Researcher: The target is the ribosome-associated translation inhibitor RaiA from Christiangramia, possibly just one domain of it.

Target sequence: MLAQIQFVKIPTSEALTTYTQNKLKKLTDRFEMINSIDVYFKLENDPGGTGKICEIECSIPGTKVFAATSQHYYEHAVKIALAEIEKQLKKRKAVMMAH

Starting nanobody, numbered sequentially along the chain: QVQLVESGGGSVQAGGSLRLSCAASGQISRIMMFGWFRQAPGKEREGVAALPRLSGSTYYADSVKGRFTVSLDNAKNTVYLQMNSLKPEDTALYYCAAARISTSDPLDPDKYDYWGQGTQVTVSA

Predicted starting complex, target first:
């Protein structure tokens, strides 16, 4: 309910879903201001082997933070996108605490 | 890995128009966001416009909204900046940039991984 994972025009993956859910739980445990998280998995054809896309939108009071990246593996894209989301959340949390 | 080459700069009178181009080559599938930045002498580099390589919203600095339009031709991997109603304060070296991570801060130059060499735009009063 807090987090939704969608596979956009690609087959679903139980393993990727479980991996992502575990990572999202760790994030939500650390940042209580999160209202919801939407994760989208996409694919772009690329002869070089990248094109596994993870997009994450995280809703917090008053705004949303967003990150997206394309990698050789979806799990890697999840890690990179979440690391960027975490940076943005830390910045927003610091601003919220200053008031 | 990713090369960006700007062109289309030049001199124009105030009120005129220019169209900048940025040809991207290399591992384009790794790029999630393109941006245009500018730097006038003695000033900090500032974000002008940005758009995602795939789908999503475009972004503009307040100083150029309504005058500048950013677009992408995916078939040519070329980013454009249409600059209309140019003012002397638009005079700067304009840079194309690309980022591997699309973020909520698309006009922050620290979020961009690849940069072109720049093309000069000069607007006379």
């Amino acid at each position: 309910m807090l987090a939704q994972i969608q596979f956009v025009k690609i087959p679903t993956s139980e393993a990727l879903t479980t991996y992502t859910q575990n990572k999202l739980k760790k994030l939500t445990d650390r940042f209580e201001m999160i209202n919801s998280i939407d994760v989208y998995f996409k694919l772009e054809n690329d002869p070089g082997g990248t094109g596994k896309i993870c997009e994450i939108e995280c809703s917090i009071p008053g705004t949303k933070v967003f990150a997206a990246t394309s990698q050789h593996y979806y799990e890697h894209a999840v890690k990179i996108a979440l690391a960027e989301i975490e940076k943005q959340l830390k910045k927003r949390k610091a601003v919220m605490m200053a008031h | 890995q990713v090369q960006l080459v700007e062109s289309g700069g030049g001199s124009v009178q105030a009120g005129g128009s220019l169209r900048l181009s940025c040809a991207a080559s290399g591992q384009i599938s790794r790029i999630m966001m393109f941006g245009w930045f500018r730097q006038a002498p003695g000033k900090e580099r500032e974000g002008v416009a940005a758009l995602p390589r795939l789908s999503g919203s475009t972004y503009y600095a307040d100083s150029v909204k309504g005058r500048f339009t950013v677009s992408l031709d995916n078939a040519k991997n070329t980013v454009y900046l249409q600059m209309n109603s140019l003012k002397p304060e638009d005079t700067a070296l304009y840079y194309c940039a690309a980022a591997r991570i699309s973020t909520s801060d698309p006009l922050d130059p620290d979020k961009y991984d690849y940069w072109g060499q720049g093309t000069q735009v000069t607007v006379s009063a």

All structures and effects on binding discussed here are computed rather than measured.

What happens when the nanobody takes Ser29Arg in CDR1 and Ser102Lys in CDR3?

Modeller: In the parent, Ser29 hydrogen-bonds to the target's Asp46 and Thr50, while Ser102 pairs backbone to backbone with target Ala68. The variant is predicted to leave binding about the same. Arg29 trades its hydrogen bonds for a salt bridge with Asp46, possibly an even exchange. Lys102 keeps the backbone bond and rests against target Phe66 and Ala68. The parent stays.

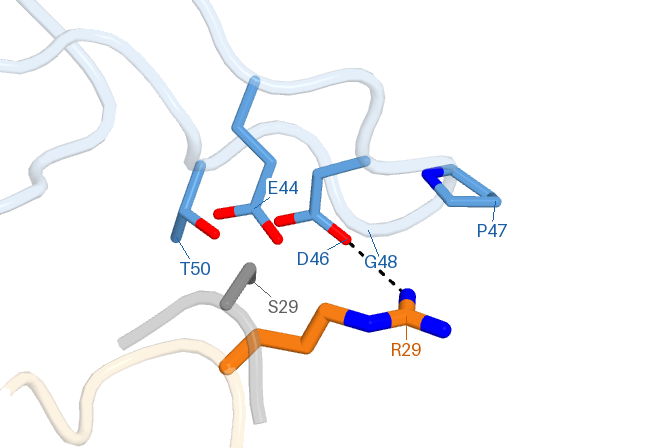
Ser29Arg near target Asp46 and Thr50, with the old side chain gray, the new one orange and target residues blue. Dashes in these pictures mark polar contacts in a single prediction; some don't hold up in repeat predictions, and the text doesn't count them.

Researcher: What about Met32Gly in CDR1 with Ser55Asp in CDR2?

Modeller: Met32 lies against the target's Ala68 and Thr69; Ser55 has no stable contact. Together the substitutions are predicted to diminish binding. Gly32 loses that packing, Asp55 only grazes target Phe66, and the salt bridge from binder Arg53 to target Glu44 disappears. Removing methionine's bulk plausibly loosens the fit, though the aspartate may contribute.

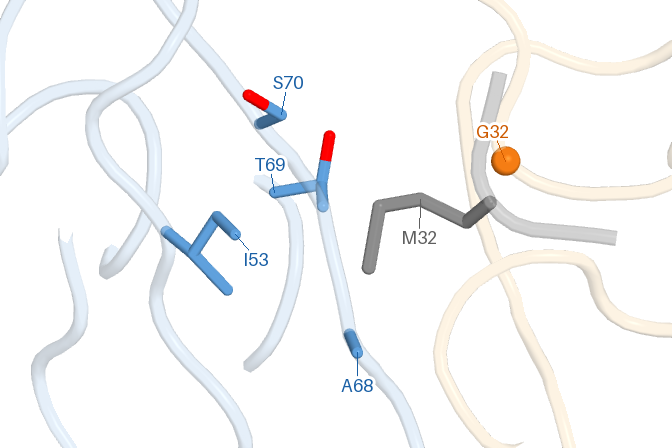
Met32Gly beside target Ala68 and Thr69.

Researcher: And Ser102Ala alone?

Modeller: Ser102's only contact is its backbone bond to target Ala68. Alanine is predicted to boost binding, and this variant becomes the parent. The backbone bond survives, binder Thr103 gains hydrogen bonds to Glu84 and Gln88 on the target's helix, and binder Ser104 settles against target Phe66. Dropping a hydroxyl with no target partner may let the loop seat better.

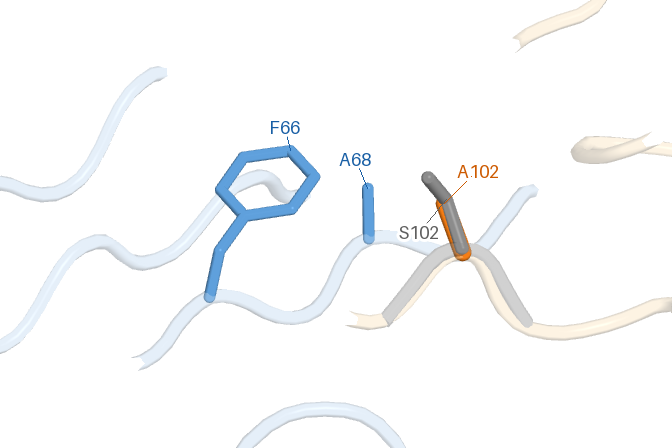
Ser102Ala beside target Phe66 and Ala68.

Researcher: How does Ser55Thr with Thr103Arg fare?

Modeller: Ser55 just brushes target Lys42, whereas Thr103 sits against Glu84 and has those two hydrogen bonds. Predicted binding hardly moves, so neither substitution is kept. Thr55 remains peripheral. Arg103 replaces the hydrogen bonds with a salt bridge to Glu84, but binder Lys111 loses its own bridge to that residue. One cation seems simply to displace another.

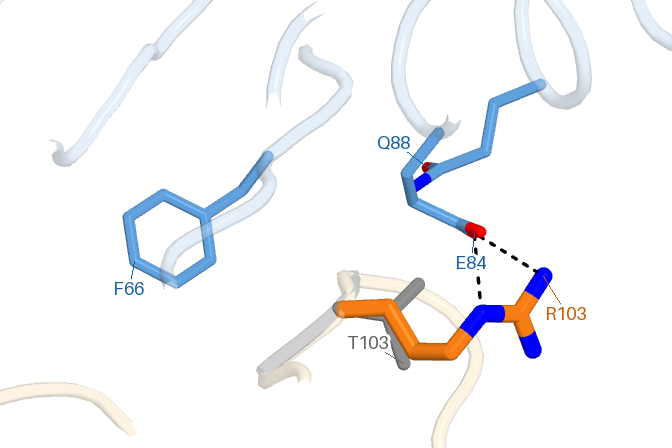
Thr103Arg near target Glu84 and Gln88.

Researcher: What does Thr103Gln do?

Modeller: It replaces the same threonine, bonded to target Glu84 and Gln88, and is predicted to diminish binding. Gln103 still touches Glu84 but makes neither hydrogen bond. Its polar group probably reaches too far to stand in for the hydroxyl, and unlike arginine it brings no compensating charge.

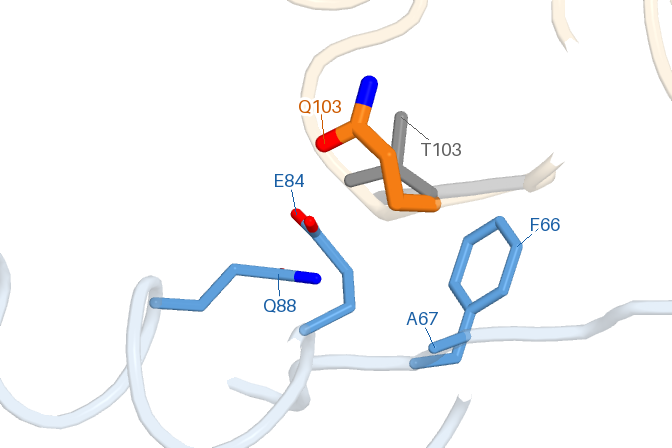
Thr103Gln with target Phe66, Glu84 and Gln88.

Researcher: Suppose the nanobody carries Ser29Asp and Leu54Ser.

Modeller: Ser29 bonds to the target's Asp46 and Thr50, and Leu54 in CDR2 lightly touches target Glu44 and Ile53. This pair is predicted to diminish binding sharply. Asp29 loses the hydrogen bonds and puts a negative charge beside Asp46, Ser54 has no stable contact, and binder Arg53's salt bridge goes. Repulsion is a likely cause, although it cannot be separated from the loss of leucine.

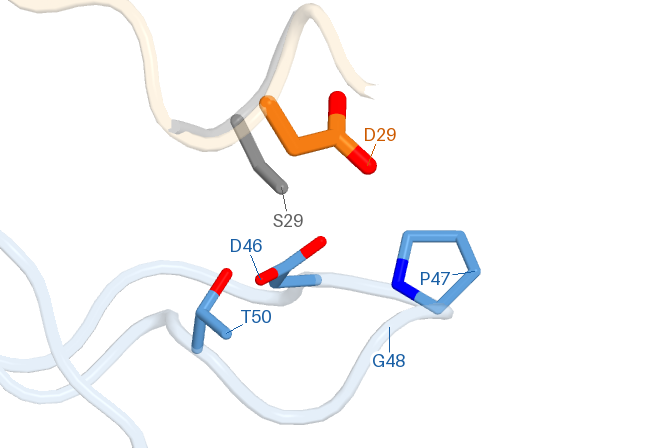
Ser29Asp near target Asp46 and Thr50.

Researcher: What comes of Arg30Asn with Ala102Ser?

Modeller: Arg30 in CDR1 skims target Thr50 and His72, and Ala102 makes the backbone bond to Ala68. The substitutions are predicted to diminish binding greatly. Asn30 only skims Thr50. Ser102 retains the backbone bond, but binder Thr103 loses both hydrogen bonds, reversing what alanine brought. Arg30's faint contacts do not explain any further cost.

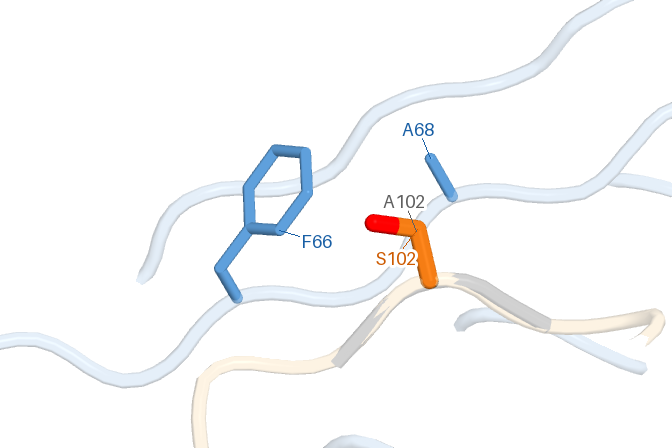
Ala102Ser beside target Phe66 and Ala68.

Researcher: And Ala102Ser paired with Arg53His?

Modeller: In the parent, Arg53 in CDR2 forms a salt bridge with target Glu44, and Ala102 bonds to Ala68. Here too the change is predicted to diminish binding severely. The variant has no reliable modelled placement, so its contacts are unknown. Histidine, shorter and mostly uncharged, would be a poor partner for Glu44, which could compound the cost of serine.

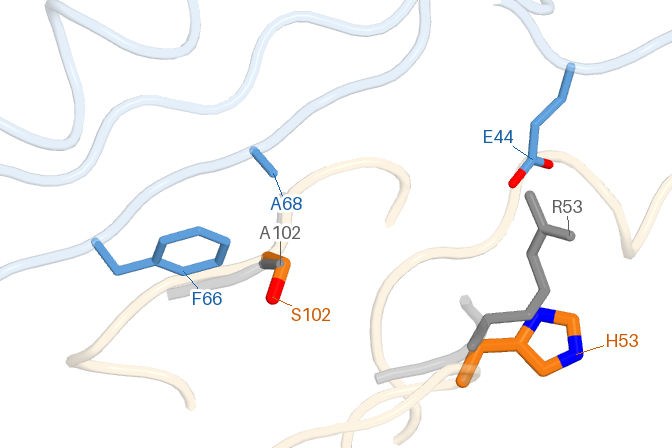
Ala102Ser and Arg53His with target Glu44, Phe66 and Ala68.

Researcher: How does Thr103Phe compare with the parent?

Modeller: Thr103 offers its hydroxyl to target Glu84 and Gln88. Swapping it for phenylalanine is predicted to diminish binding by a wide margin. The ring touches Glu84 without either hydrogen bond, and binder Ser104 no longer packs against target Phe66. A bulky nonpolar group probably suits this polar spot poorly and disturbs its neighbour.

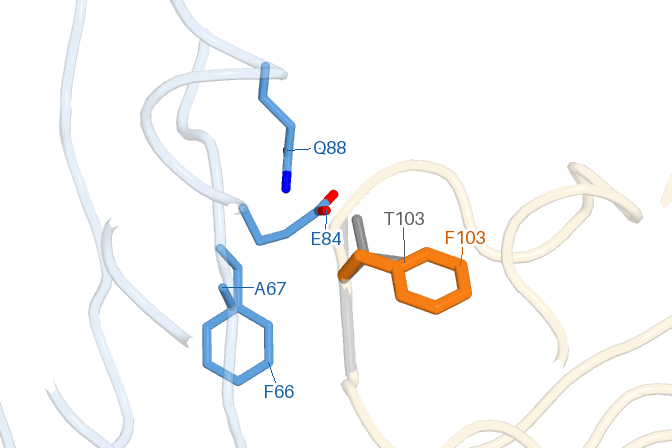
Thr103Phe with target Phe66, Glu84 and Gln88.

Researcher: What about Asp105Glu and Pro106Thr, both in CDR3?

Modeller: Asp105 forms a salt bridge with target Lys91, while Pro106 has no lasting contact. The pair is predicted to boost binding, and both substitutions enter the parent. Glu105 keeps the bridge and now lies against target Gln88 and Lys91, while Thr106 stays off the target. Extra reach or a freer backbone could be responsible. The gain comes despite reduced packing by binder Ser104 and two like-charge approaches: Glu105 to target Glu84, and binder Lys111 to Lys91.

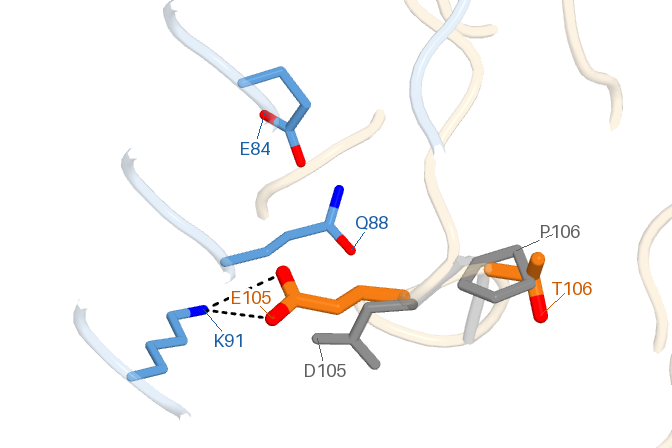
Asp105Glu and Pro106Thr near target Glu84, Gln88 and Lys91.

Researcher: What is the effect of Ser104Lys?

Modeller: Ser104 makes backbone and side-chain hydrogen bonds to the backbone of target Phe66, and also bonds to Gln88. Lysine is predicted to diminish binding. It leans on Phe66 but loses all those bonds, and binder Thr103 loses its own. A small hydroxyl apparently ties the target's strand and helix to this loop in a way a long side chain cannot.

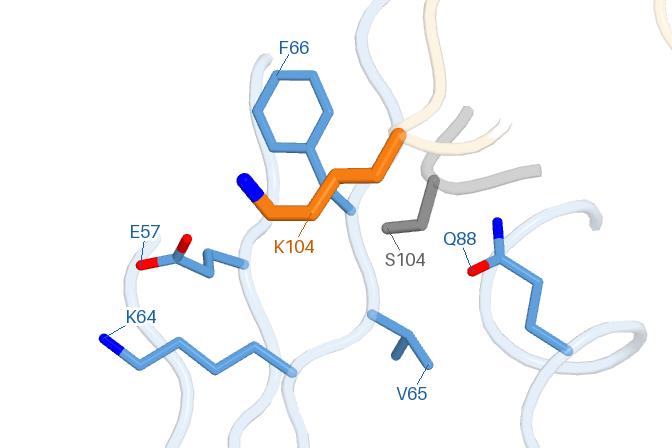
Ser104Lys near target Val65, Phe66 and Gln88.

Researcher: How about Pro52Leu in CDR2 with Lys111Arg in CDR3?

Modeller: Pro52 makes no consistent contact. Lys111 forms a salt bridge with target Glu84 but also sits near the positive Lys91. These substitutions are predicted to boost binding, giving a new parent. Leu52 packs against target Phe66, and binder Leu54 against target Ile53. Arg111 keeps the bridge, and both like-charge approaches vanish, though binder Ser29 loses its bond to target Thr50. Added hydrophobic contact and better charge placement may each help.

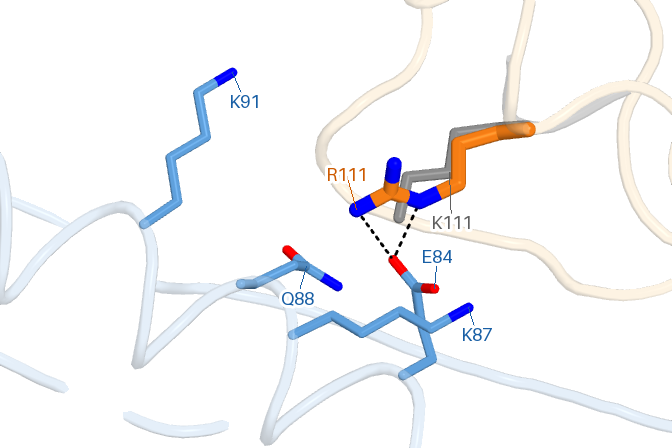
Lys111Arg near target Glu84, Lys87 and Lys91.

Researcher: And Arg53Lys with Leu54Asn?

Modeller: Binder Arg53 pairs with target Glu44, and Leu54 rests on target Ile53. Replacing them is predicted to diminish binding. Lys53 finds no stable partner despite its charge, and Asn54 only grazes the target. Arginine's reach and leucine's hydrophobic surface may both matter.

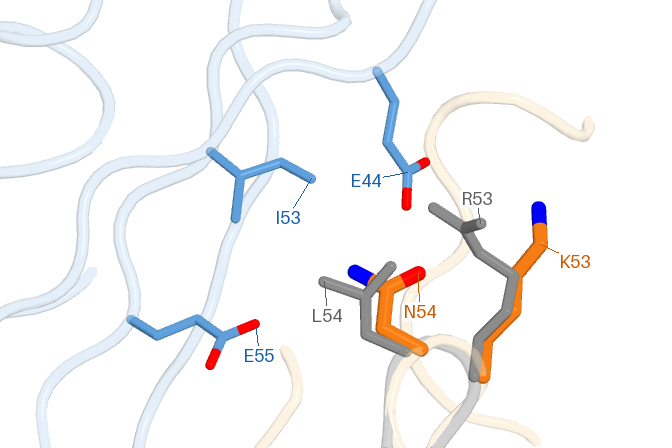
Arg53Lys and Leu54Asn near target Glu44, Ile53 and Glu55.

Researcher: What follows from Ser29Ala with Ser104Pro?

Modeller: Ser29 hydrogen-bonds to target Asp46, and Ser104 to Phe66 and Gln88. The variant is predicted to diminish binding markedly. Both new residues touch the target but make none of those bonds, and binder Thr103's bonds go too. Proline has neither a hydroxyl nor a backbone NH, so it is the likelier culprit, though Ala29 may share the cost.

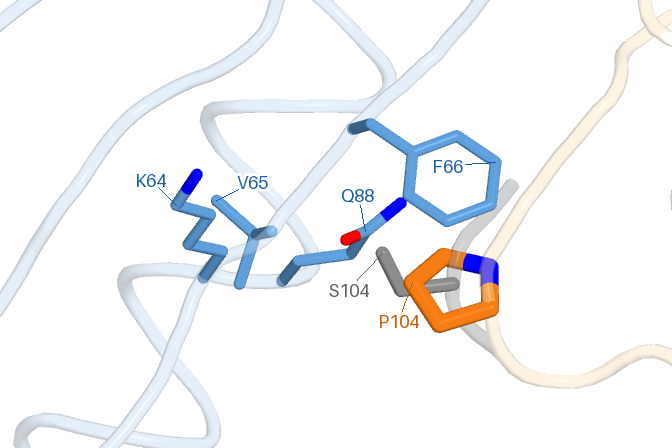
Ser104Pro near target Val65, Phe66 and Gln88.

Researcher: What if Ala102Val accompanies Ser104Leu?

Modeller: Ala102 and Ser104 pair with the target strand at Ala68 and Phe66, and Ser104 also reaches Gln88. The larger residues are predicted to diminish binding steeply. Both press against Phe66, and Val102 keeps its backbone bond, but the hydrogen bonds from positions 103 and 104 disappear, as does binder Leu52's packing. Added bulk seems a poor exchange for that polar network.

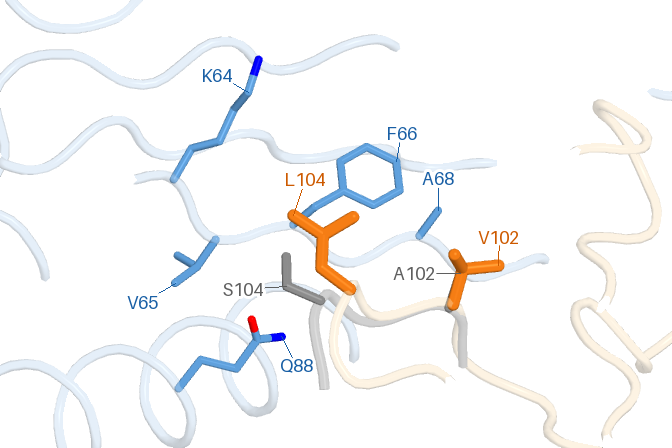
Ala102Val and Ser104Leu near target Phe66, Ala68 and Gln88.

Researcher: And Ser57Glu in CDR2 with Arg100Lys in CDR3?

Modeller: Ser57 has no regular contact, and Arg100 makes a backbone hydrogen bond with target Thr69. Binding is predicted to stay essentially level, so the parent is retained. Binder Glu57 remains off the target, Lys100 preserves the bond, and binder Tyr59 gains contact with target Phe66. The tolerance probably reflects how little either side chain contributes directly.

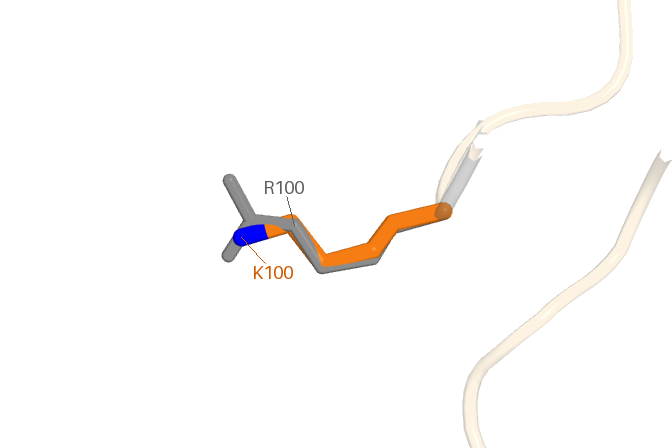
Arg100Lys, with no target residue close enough to be drawn.

Researcher: Which design comes out best overall?

Modeller: The one carrying Pro52Leu, Ser102Ala, Asp105Glu, Pro106Thr and Lys111Arg. It is predicted to boost binding greatly over the start, with a confidently modelled interface.

Its sequence is: QVQLVESGGGSVQAGGSLRLSCAASGQISRIMMFGWFRQAPGKEREGVAALLRLSGSTYYADSVKGRFTVSLDNAKNTVYLQMNSLKPEDTALYYCAAARIATSETLDPDRYDYWGQGTQVTVSA

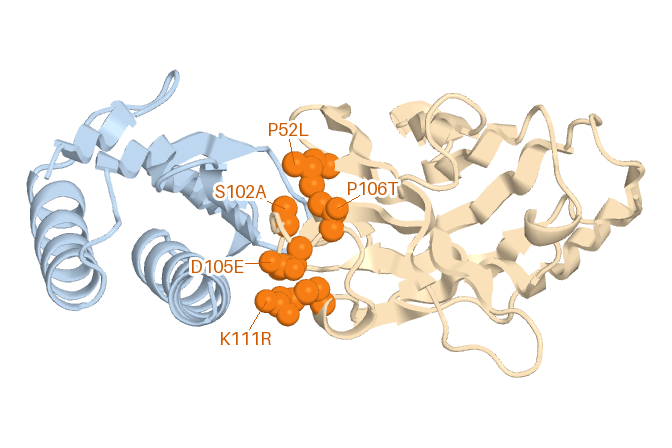
The final complex, with the target pale blue, the binder pale orange and side chains that differ from the start as orange spheres.

Researcher: What does this target want from a binder?

Modeller: The predictions favor a CDR3 that pairs with the target strand at Phe66, Ala68 and Thr69 while gripping the helix. On the binder, that means alanine at 102, small hydroxyl-bearing residues at 103 and 104, and Ile101 against target Ile80 and Glu84. Complementary charges complete the grip, with binder Glu105 facing target Lys91 and Arg111 facing Glu84.

In the other loops, they favor hydrophobic side chains at binder positions 32, 52 and 54, against target Ala68, Phe66 and Ile53 respectively, plus Arg53 for target Glu44 and a hydrogen-bond donor at 29 for Asp46. Much of this rests on paired substitutions, so individual contributions are uncertain. The predictions argue against an acid beside Asp46, serine at 102, glutamine or phenylalanine at 103, and bulk or proline at 104.